The binder covers a mostly helical patch of 3-methyl-2-oxobutanoate hydroxymethyltransferase from a Flavobacteriaceae bacterium, together with adjoining loops and a small part of a strand. This surface mixes charged, polar and nonpolar side chains.

Target sequence: MQFTKRTLIVLMIFSIGSLFGQSKPSDLVKTFFEDFHRQDTLQLANHFVSDAVMKSISQDATGQTKISTLAIERFVQSIGSMPSNRKFEEKILAYEVKEDGLMAKVWTPYEFYIDQKLSHTVVNLFVLSKINEEWKIVFLIDTRYR

The binder is an antibody Fv, and its VH and VL chains are each numbered sequentially from the first residue.

Starting sequences: VH: QVQLQQSGADLVRPGASVKLSCTASGFTVADFYIHWVKQRPEQGLEWIGRILPKKGDIKYAPKFQDKATLTADTSSNTAYLQLSSLTSEDTAVYYCGRFGNKSSWGQGTTLTVSS VL: DIVMTQSQKLMSTSVGDRVSITCKASQIIFLPLAWYQQKPGQSPKPLIYLVSLRHTGVPDRFTGSGSGTDFTLTINNVQSDDLADYFCLQNKGSSMTFGAGTKLELK

All structures and outcomes are computed rather than measured, with each effect drawn from comparing predicted interfaces. Each trial mutates the parent, meaning the best design so far. The starting design cannot be placed reliably on the target, so it has no contacts to describe.

## Trial 1: VL 29

With VL I29V, predicted binding to the target holds steady. The mutation removes a methyl group from a branched, nonpolar side chain in CDR-L1. The binding position is uncertain both before and after this conservative change, and the starting design remains the parent.

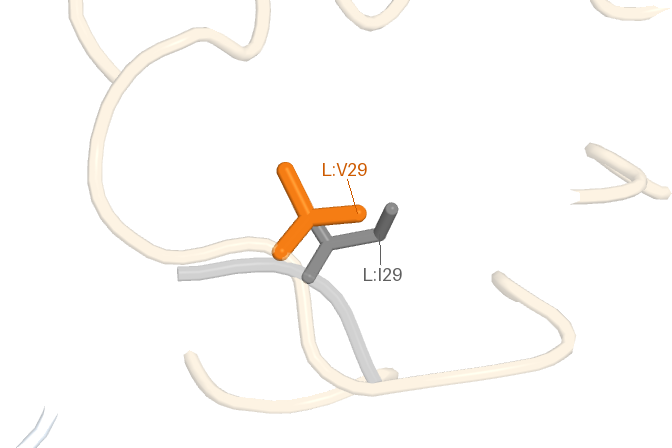
VL I29V has no target residue near enough to draw; close-ups show the old side chain in gray, the new one in orange and target residues in blue. In every panel, a dashed line is a polar contact in that particular model; some don't hold up in repeat predictions, and the text doesn't count them.

## Trial 2: VL 31 and 92

VL L31N+K92Y presumably leaves the binder on par with the parent. A leucine in CDR-L1 becomes a polar amide, and a lysine in CDR-L3 becomes an uncharged aromatic residue. The Fv still has no dependable placement, so the tie says little about what either position prefers. Neither mutation is kept.

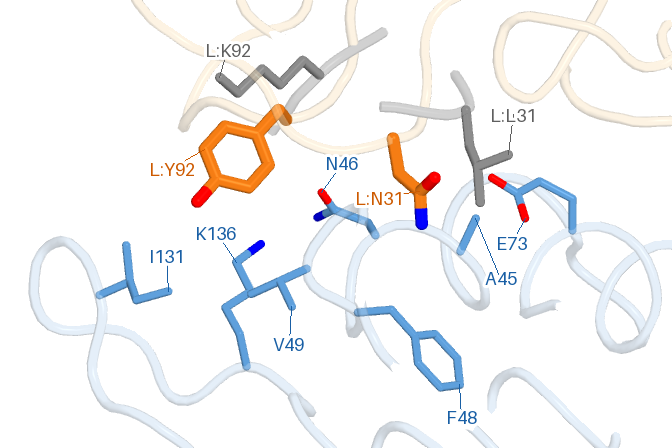
VL L31N+K92Y is shown with target A45, N46, F48, V49, E73, I131 and K136.

## Trial 3: VH 33 and VL 32

Once VH Y33K + VL P32S is introduced, the Fv is predicted to be a weaker binder. CDR-H1 trades an aromatic ring for a flexible positive side chain, while CDR-L1 loses a proline that restricts its backbone. With neither design settled on the target, contacts cannot explain the decline. The pair is discarded.

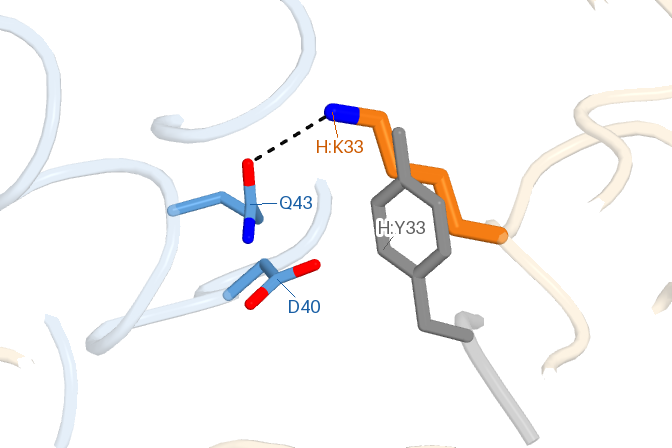
VH Y33K is shown with target D40 and Q43.

## Trial 4: VH 32 and 52

The VH F32Y+L52Y variant is computed to be detrimental. It adds a hydroxyl to the ring in CDR-H1 and replaces a CDR-H2 leucine with a larger aromatic residue. The docking remains unresolved, and the loss cannot be assigned to either tyrosine. The parent is unchanged.

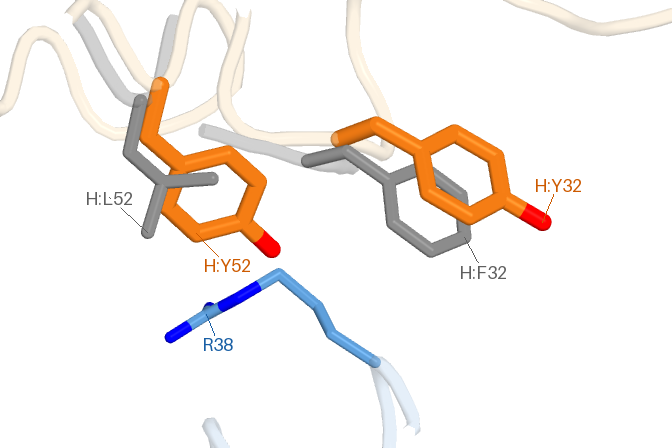
VH F32Y+L52Y is shown with target R38, with the old binder laid onto the new pose.

## Trial 5: VH 31 and VL 30

The VH D31Q + VL F30S mutant should bind the target about as well as the parent does. It removes a negative charge from CDR-H1 and a large hydrophobic ring from CDR-L1. No trustworthy interface emerges, so the result does not show that either residue is dispensable in a docked binder. Both original residues stay.

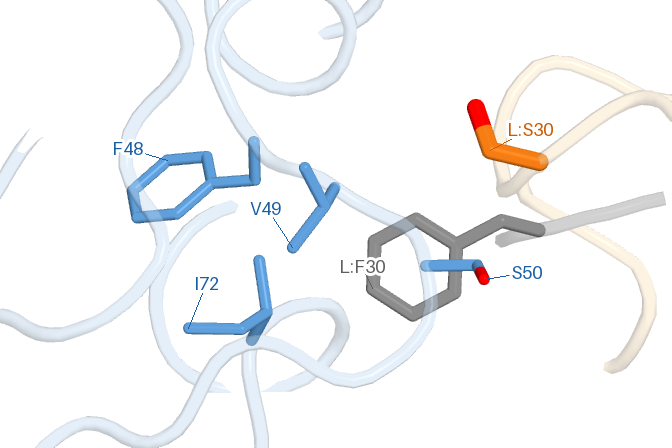
VL F30S is shown with target F48, V49, S50 and I72.

## Trial 6: VL 49

The change is VL Y49M, and the modelled hold on the target is neither appreciably tighter nor looser. A flexible thioether replaces a framework tyrosine just before CDR-L2. The position of the Fv is still undefined, and the mutation is not carried forward.

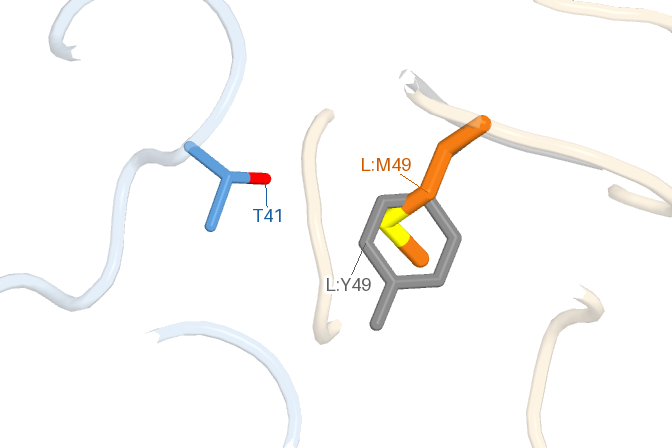
VL Y49M is shown with target T41, with the old binder laid onto the new pose.

## Trial 7: VH 53 and VL 91

With VH P53A + VL N91Q, predicted binding rises. For the first time the Fv adopts a credible position. VL Q91, in CDR-L3, lies against target L42 and forms a backbone hydrogen bond with target N46. Glutamine is one methylene longer than asparagine, which may help it reach the leucine.

VH A53, in CDR-H2, makes no consistent contact, although removing proline could let the loop adjust. Because the mutations arrive together, neither can take the credit alone. Both enter the new parent.

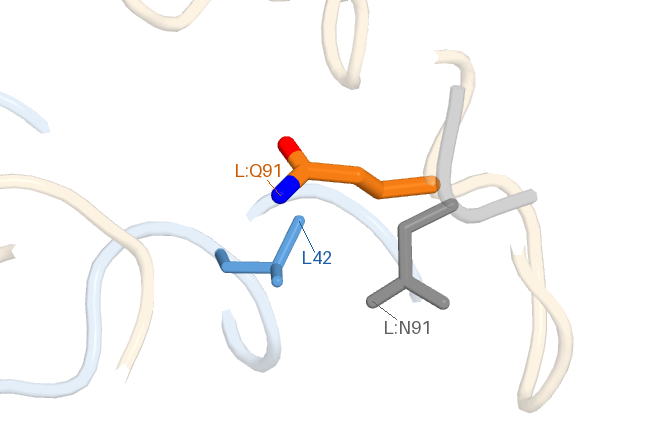
VL N91Q is shown with target L42, with the old binder laid onto the new pose.

## Trial 8: VL 32 and 53

VL P32A+L53N presumably makes the binder superior to the parent. In CDR-L2, VL L53 rests against target Q77, whereas the replacement asparagine hydrogen-bonds to target E73. An amide can donate a hydrogen bond to a carboxylate, so it plausibly suits this polar stretch of helix better than leucine does.

In CDR-L1, VL P32 sits against target N46, while the smaller alanine only grazes target L42 and N46. VL L50 also loses its packing with target V76. The new polar contact may outweigh these losses, but the mutations are not tested separately. This variant becomes the parent.

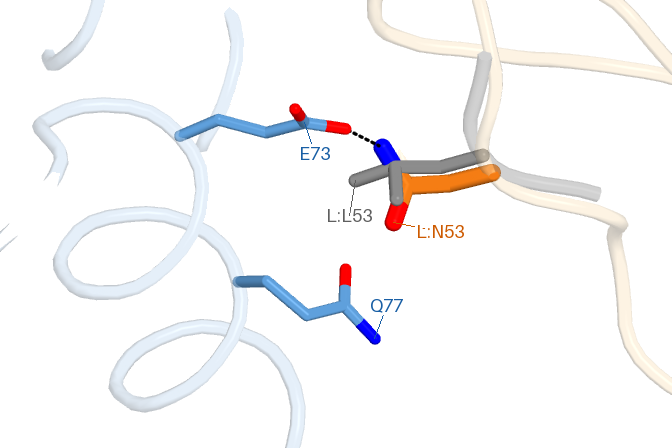
VL L53N is shown with target E73 and Q77.

## Trial 9: VL 50 and 93

Once VL L50V+G93K is introduced, the Fv is expected to be a much weaker binder. In the parent, VL L50 in CDR-L2 lightly brushes target T41, A45, E73 and V76, and VL G93 in CDR-L3 has no lasting contact. The mutant can no longer be placed with confidence.

Valine may be too short to fill the space beside these helices, or replacing glycine may prevent a backbone shape that CDR-L3 needs. The sparse contacts do not distinguish these explanations. The parent is retained.

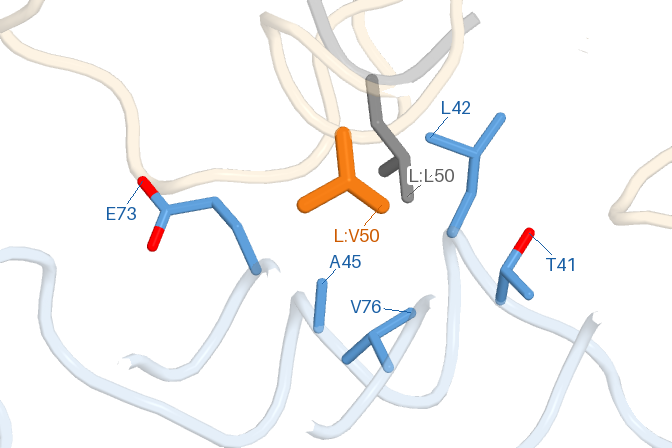
VL L50V is shown with target T41, L42, A45, E73 and V76.

## Trial 10: VL 32 and 91

The VL A32M+Q91A variant is computed to be strongly detrimental. Both positions face target L42 and N46 in the parent, with VL A32 at the fringe and VL Q91 supplying packing and a backbone hydrogen bond. After the mutations, the defined binding position disappears.

Alanine removes most of the side chain that meets target L42, while methionine may crowd the same patch. Either could account for the loss, and both are rejected.

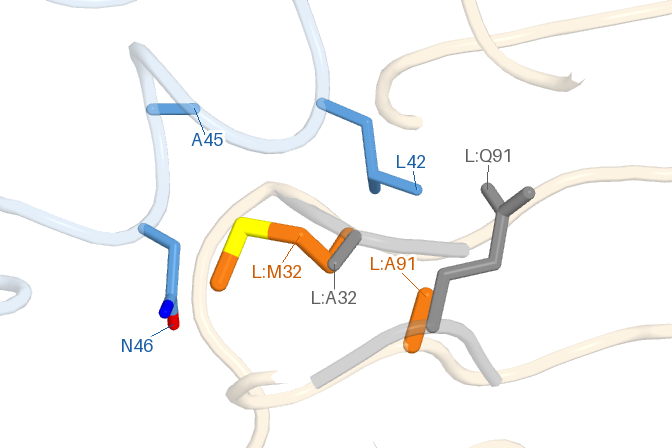
VL A32M+Q91A is shown with target L42, A45 and N46.

## Trial 11: VH 32

The VH F32E mutant should bind the target more avidly than the parent. Local contacts do not explain this: the CDR-H1 phenylalanine leans on target R38, whereas the glutamate gives up that packing and lies near the like charge of target D40.

The gains appear elsewhere. VH K55 in CDR-H2 acquires a hydrogen bond to target T31. VH N101 in CDR-H3 exchanges its hydrogen bond to the backbone of target G80 for bonds to the backbone of target Q39 and T41. Removing the ring may therefore let the VH loops seat more favorably. This single mutation is carried into the new parent.

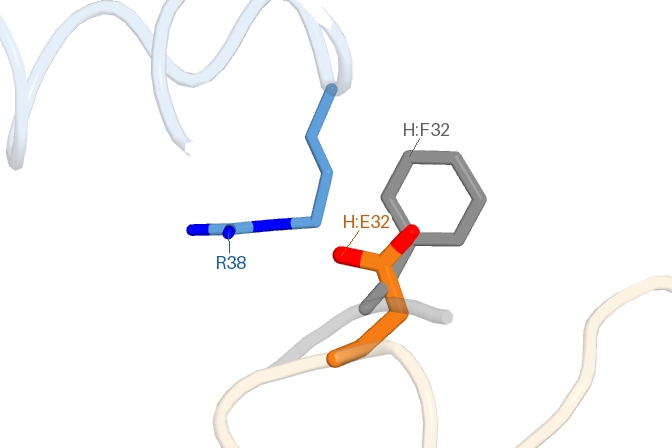
VH F32E is shown with target R38.

## Trial 12: VH 55 and 102

The change is VH K55D+K102F, and the modelled hold on the target is far looser. In the parent, VH K55 hydrogen-bonds to target T31 and both lies along and forms a salt bridge with target E34. VH K102, in CDR-H3, hydrogen-bonds to the backbone of target R38. The mutant has no reliable docking.

Aspartate would present a negative charge to target E34, and the phenylalanine side chain cannot donate a hydrogen bond. Both are plausible causes, and neither mutation is kept.

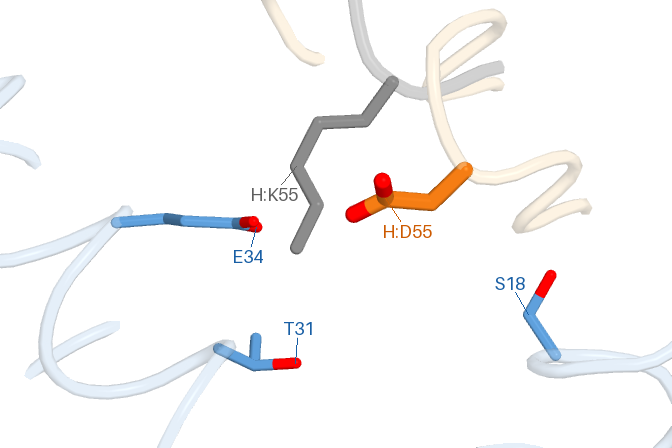
VH K55D is shown with target S18, T31 and E34.

## Trial 13: VH 32 and VL 96

With VH E32F + VL M96N, predicted binding drops. The restored phenylalanine removes the like-charge pairing with target D40 and again rests on target R38. In CDR-L3, asparagine loses the slight contact that VL M96 makes with target L42.

The Fv shifts, breaking the hydrogen bonds from VH N101 to the backbone of target Q39 and T41 and from VH K102 to the backbone of target R38. The regained ring contact apparently does not make up for these losses. The parent stands.

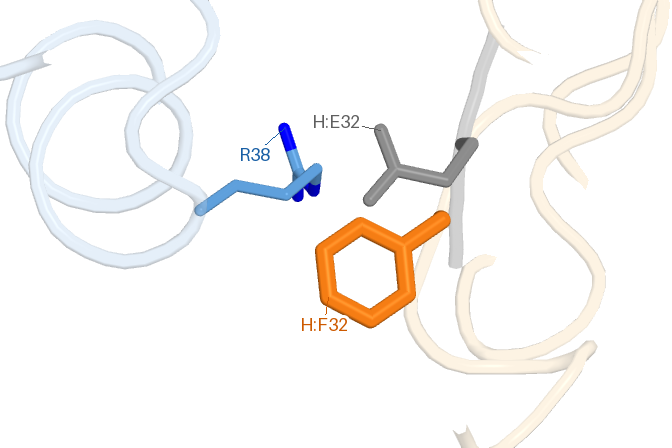
VH E32F is shown with target R38.

## Trial 14: VH 32 and 55

VH E32F+K55S presumably makes the binder far inferior to the parent. Here the phenylalanine only skims target R38. Serine, short and uncharged, keeps none of the lysine's contacts with target T31 and E34. VH L52 gains packing against target R38, but VH N101 and K102 lose the same hydrogen bonds as in trial 13.

The larger decline is consistent with a useful salt bridge at VH 55, although that mutation is not isolated. The variant is set aside.

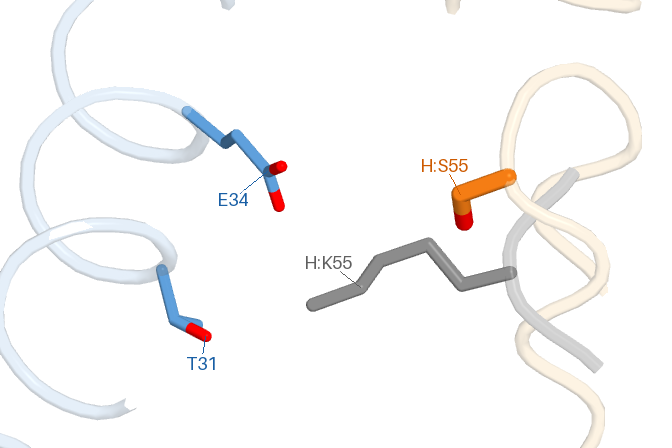
VH K55S is shown with target T31 and E34.

## Trial 15: VH 32 and 103

Once VH E32F+S103G is introduced, the Fv is predicted to be a much weaker binder. The phenylalanine again makes only marginal contact with target R38. Neither serine nor glycine at VH 103 engages the target steadily, though glycine may make CDR-H3 more mobile.

VH D31 gains a backbone hydrogen bond with target R38, and VL L50 packs against target V76. However, VH N101 loses its bond to the backbone of target T41, and VH K102 its bond to that of target R38. These same losses accompany every return to phenylalanine, suggesting that the ring interferes with the seating of CDR-H3. Neither mutation is adopted.

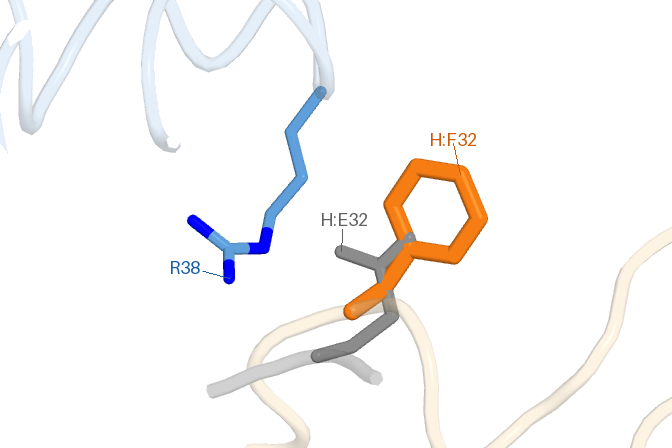
VH E32F is shown with target R38.

## The resulting design

The best design is that of trial 11, carrying VH F32E+P53A and VL P32A+L53N+N91Q. Its predicted binding is far better than that of the starting design, although confidence in the modelled interface is only moderate.

Final sequences: VH: QVQLQQSGADLVRPGASVKLSCTASGFTVADEYIHWVKQRPEQGLEWIGRILAKKGDIKYAPKFQDKATLTADTSSNTAYLQLSSLTSEDTAVYYCGRFGNKSSWGQGTTLTVSS VL: DIVMTQSQKLMSTSVGDRVSITCKASQIIFLALAWYQQKPGQSPKPLIYLVSNRHTGVPDRFTGSGSGTDFTLTINNVQSDDLADYFCLQQKGSSMTFGAGTKLELK

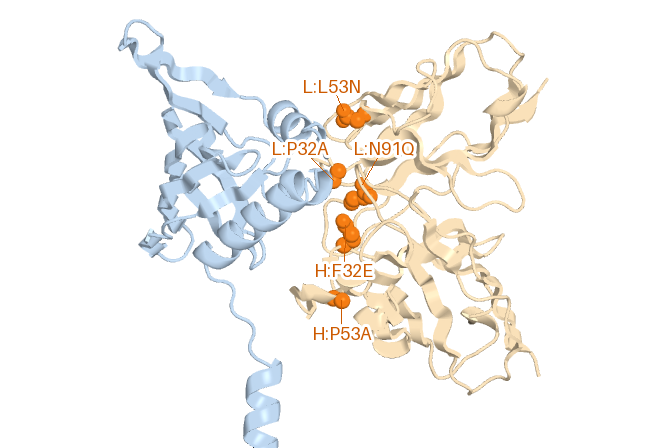
The whole final complex is shown with the target in pale blue, the binder in pale orange and the side chains that differ from the start as orange spheres.

## What the target favors

On the VH side, the predictions favor long positive side chains facing acidic residues: VH K55 pairs with target E34 and hydrogen-bonds to target T31, while VH K59 pairs with target E134. They also favor hydrogen-bond donors in CDR-H3, where VH N101 and K102 engage the backbone of target R38, Q39 and T41, and VH N101 also binds and lies against T41 itself. The aromatic VH Y33 rests on target R38 and Q43. At VH 32, glutamate is preferred to phenylalanine, probably for indirect reasons.

On the VL side, the modelled interface rests on hydrophobic side chains with polar groups alongside. VL F30 covers target V49, S50 and I72, VL L31 meets target A45 and E73, and VL L50 meets target T41. The long amide of VL Q91 sits at target L42 and N46. Target E73 accepts a hydrogen bond from CDR-L2, supplied by VL N53 in trial 8 and by VL S52 in the final model.

The predictions argue against restoring the ring at VH 32, placing a short or acidic residue at VH 55, and replacing VH K102 with phenylalanine. They also disfavor shortening VL 50 or 91 while enlarging VL 93 or 32, respectively. Apart from the comparison at VH 32, these warnings come from paired mutations, so the share of each position remains uncertain.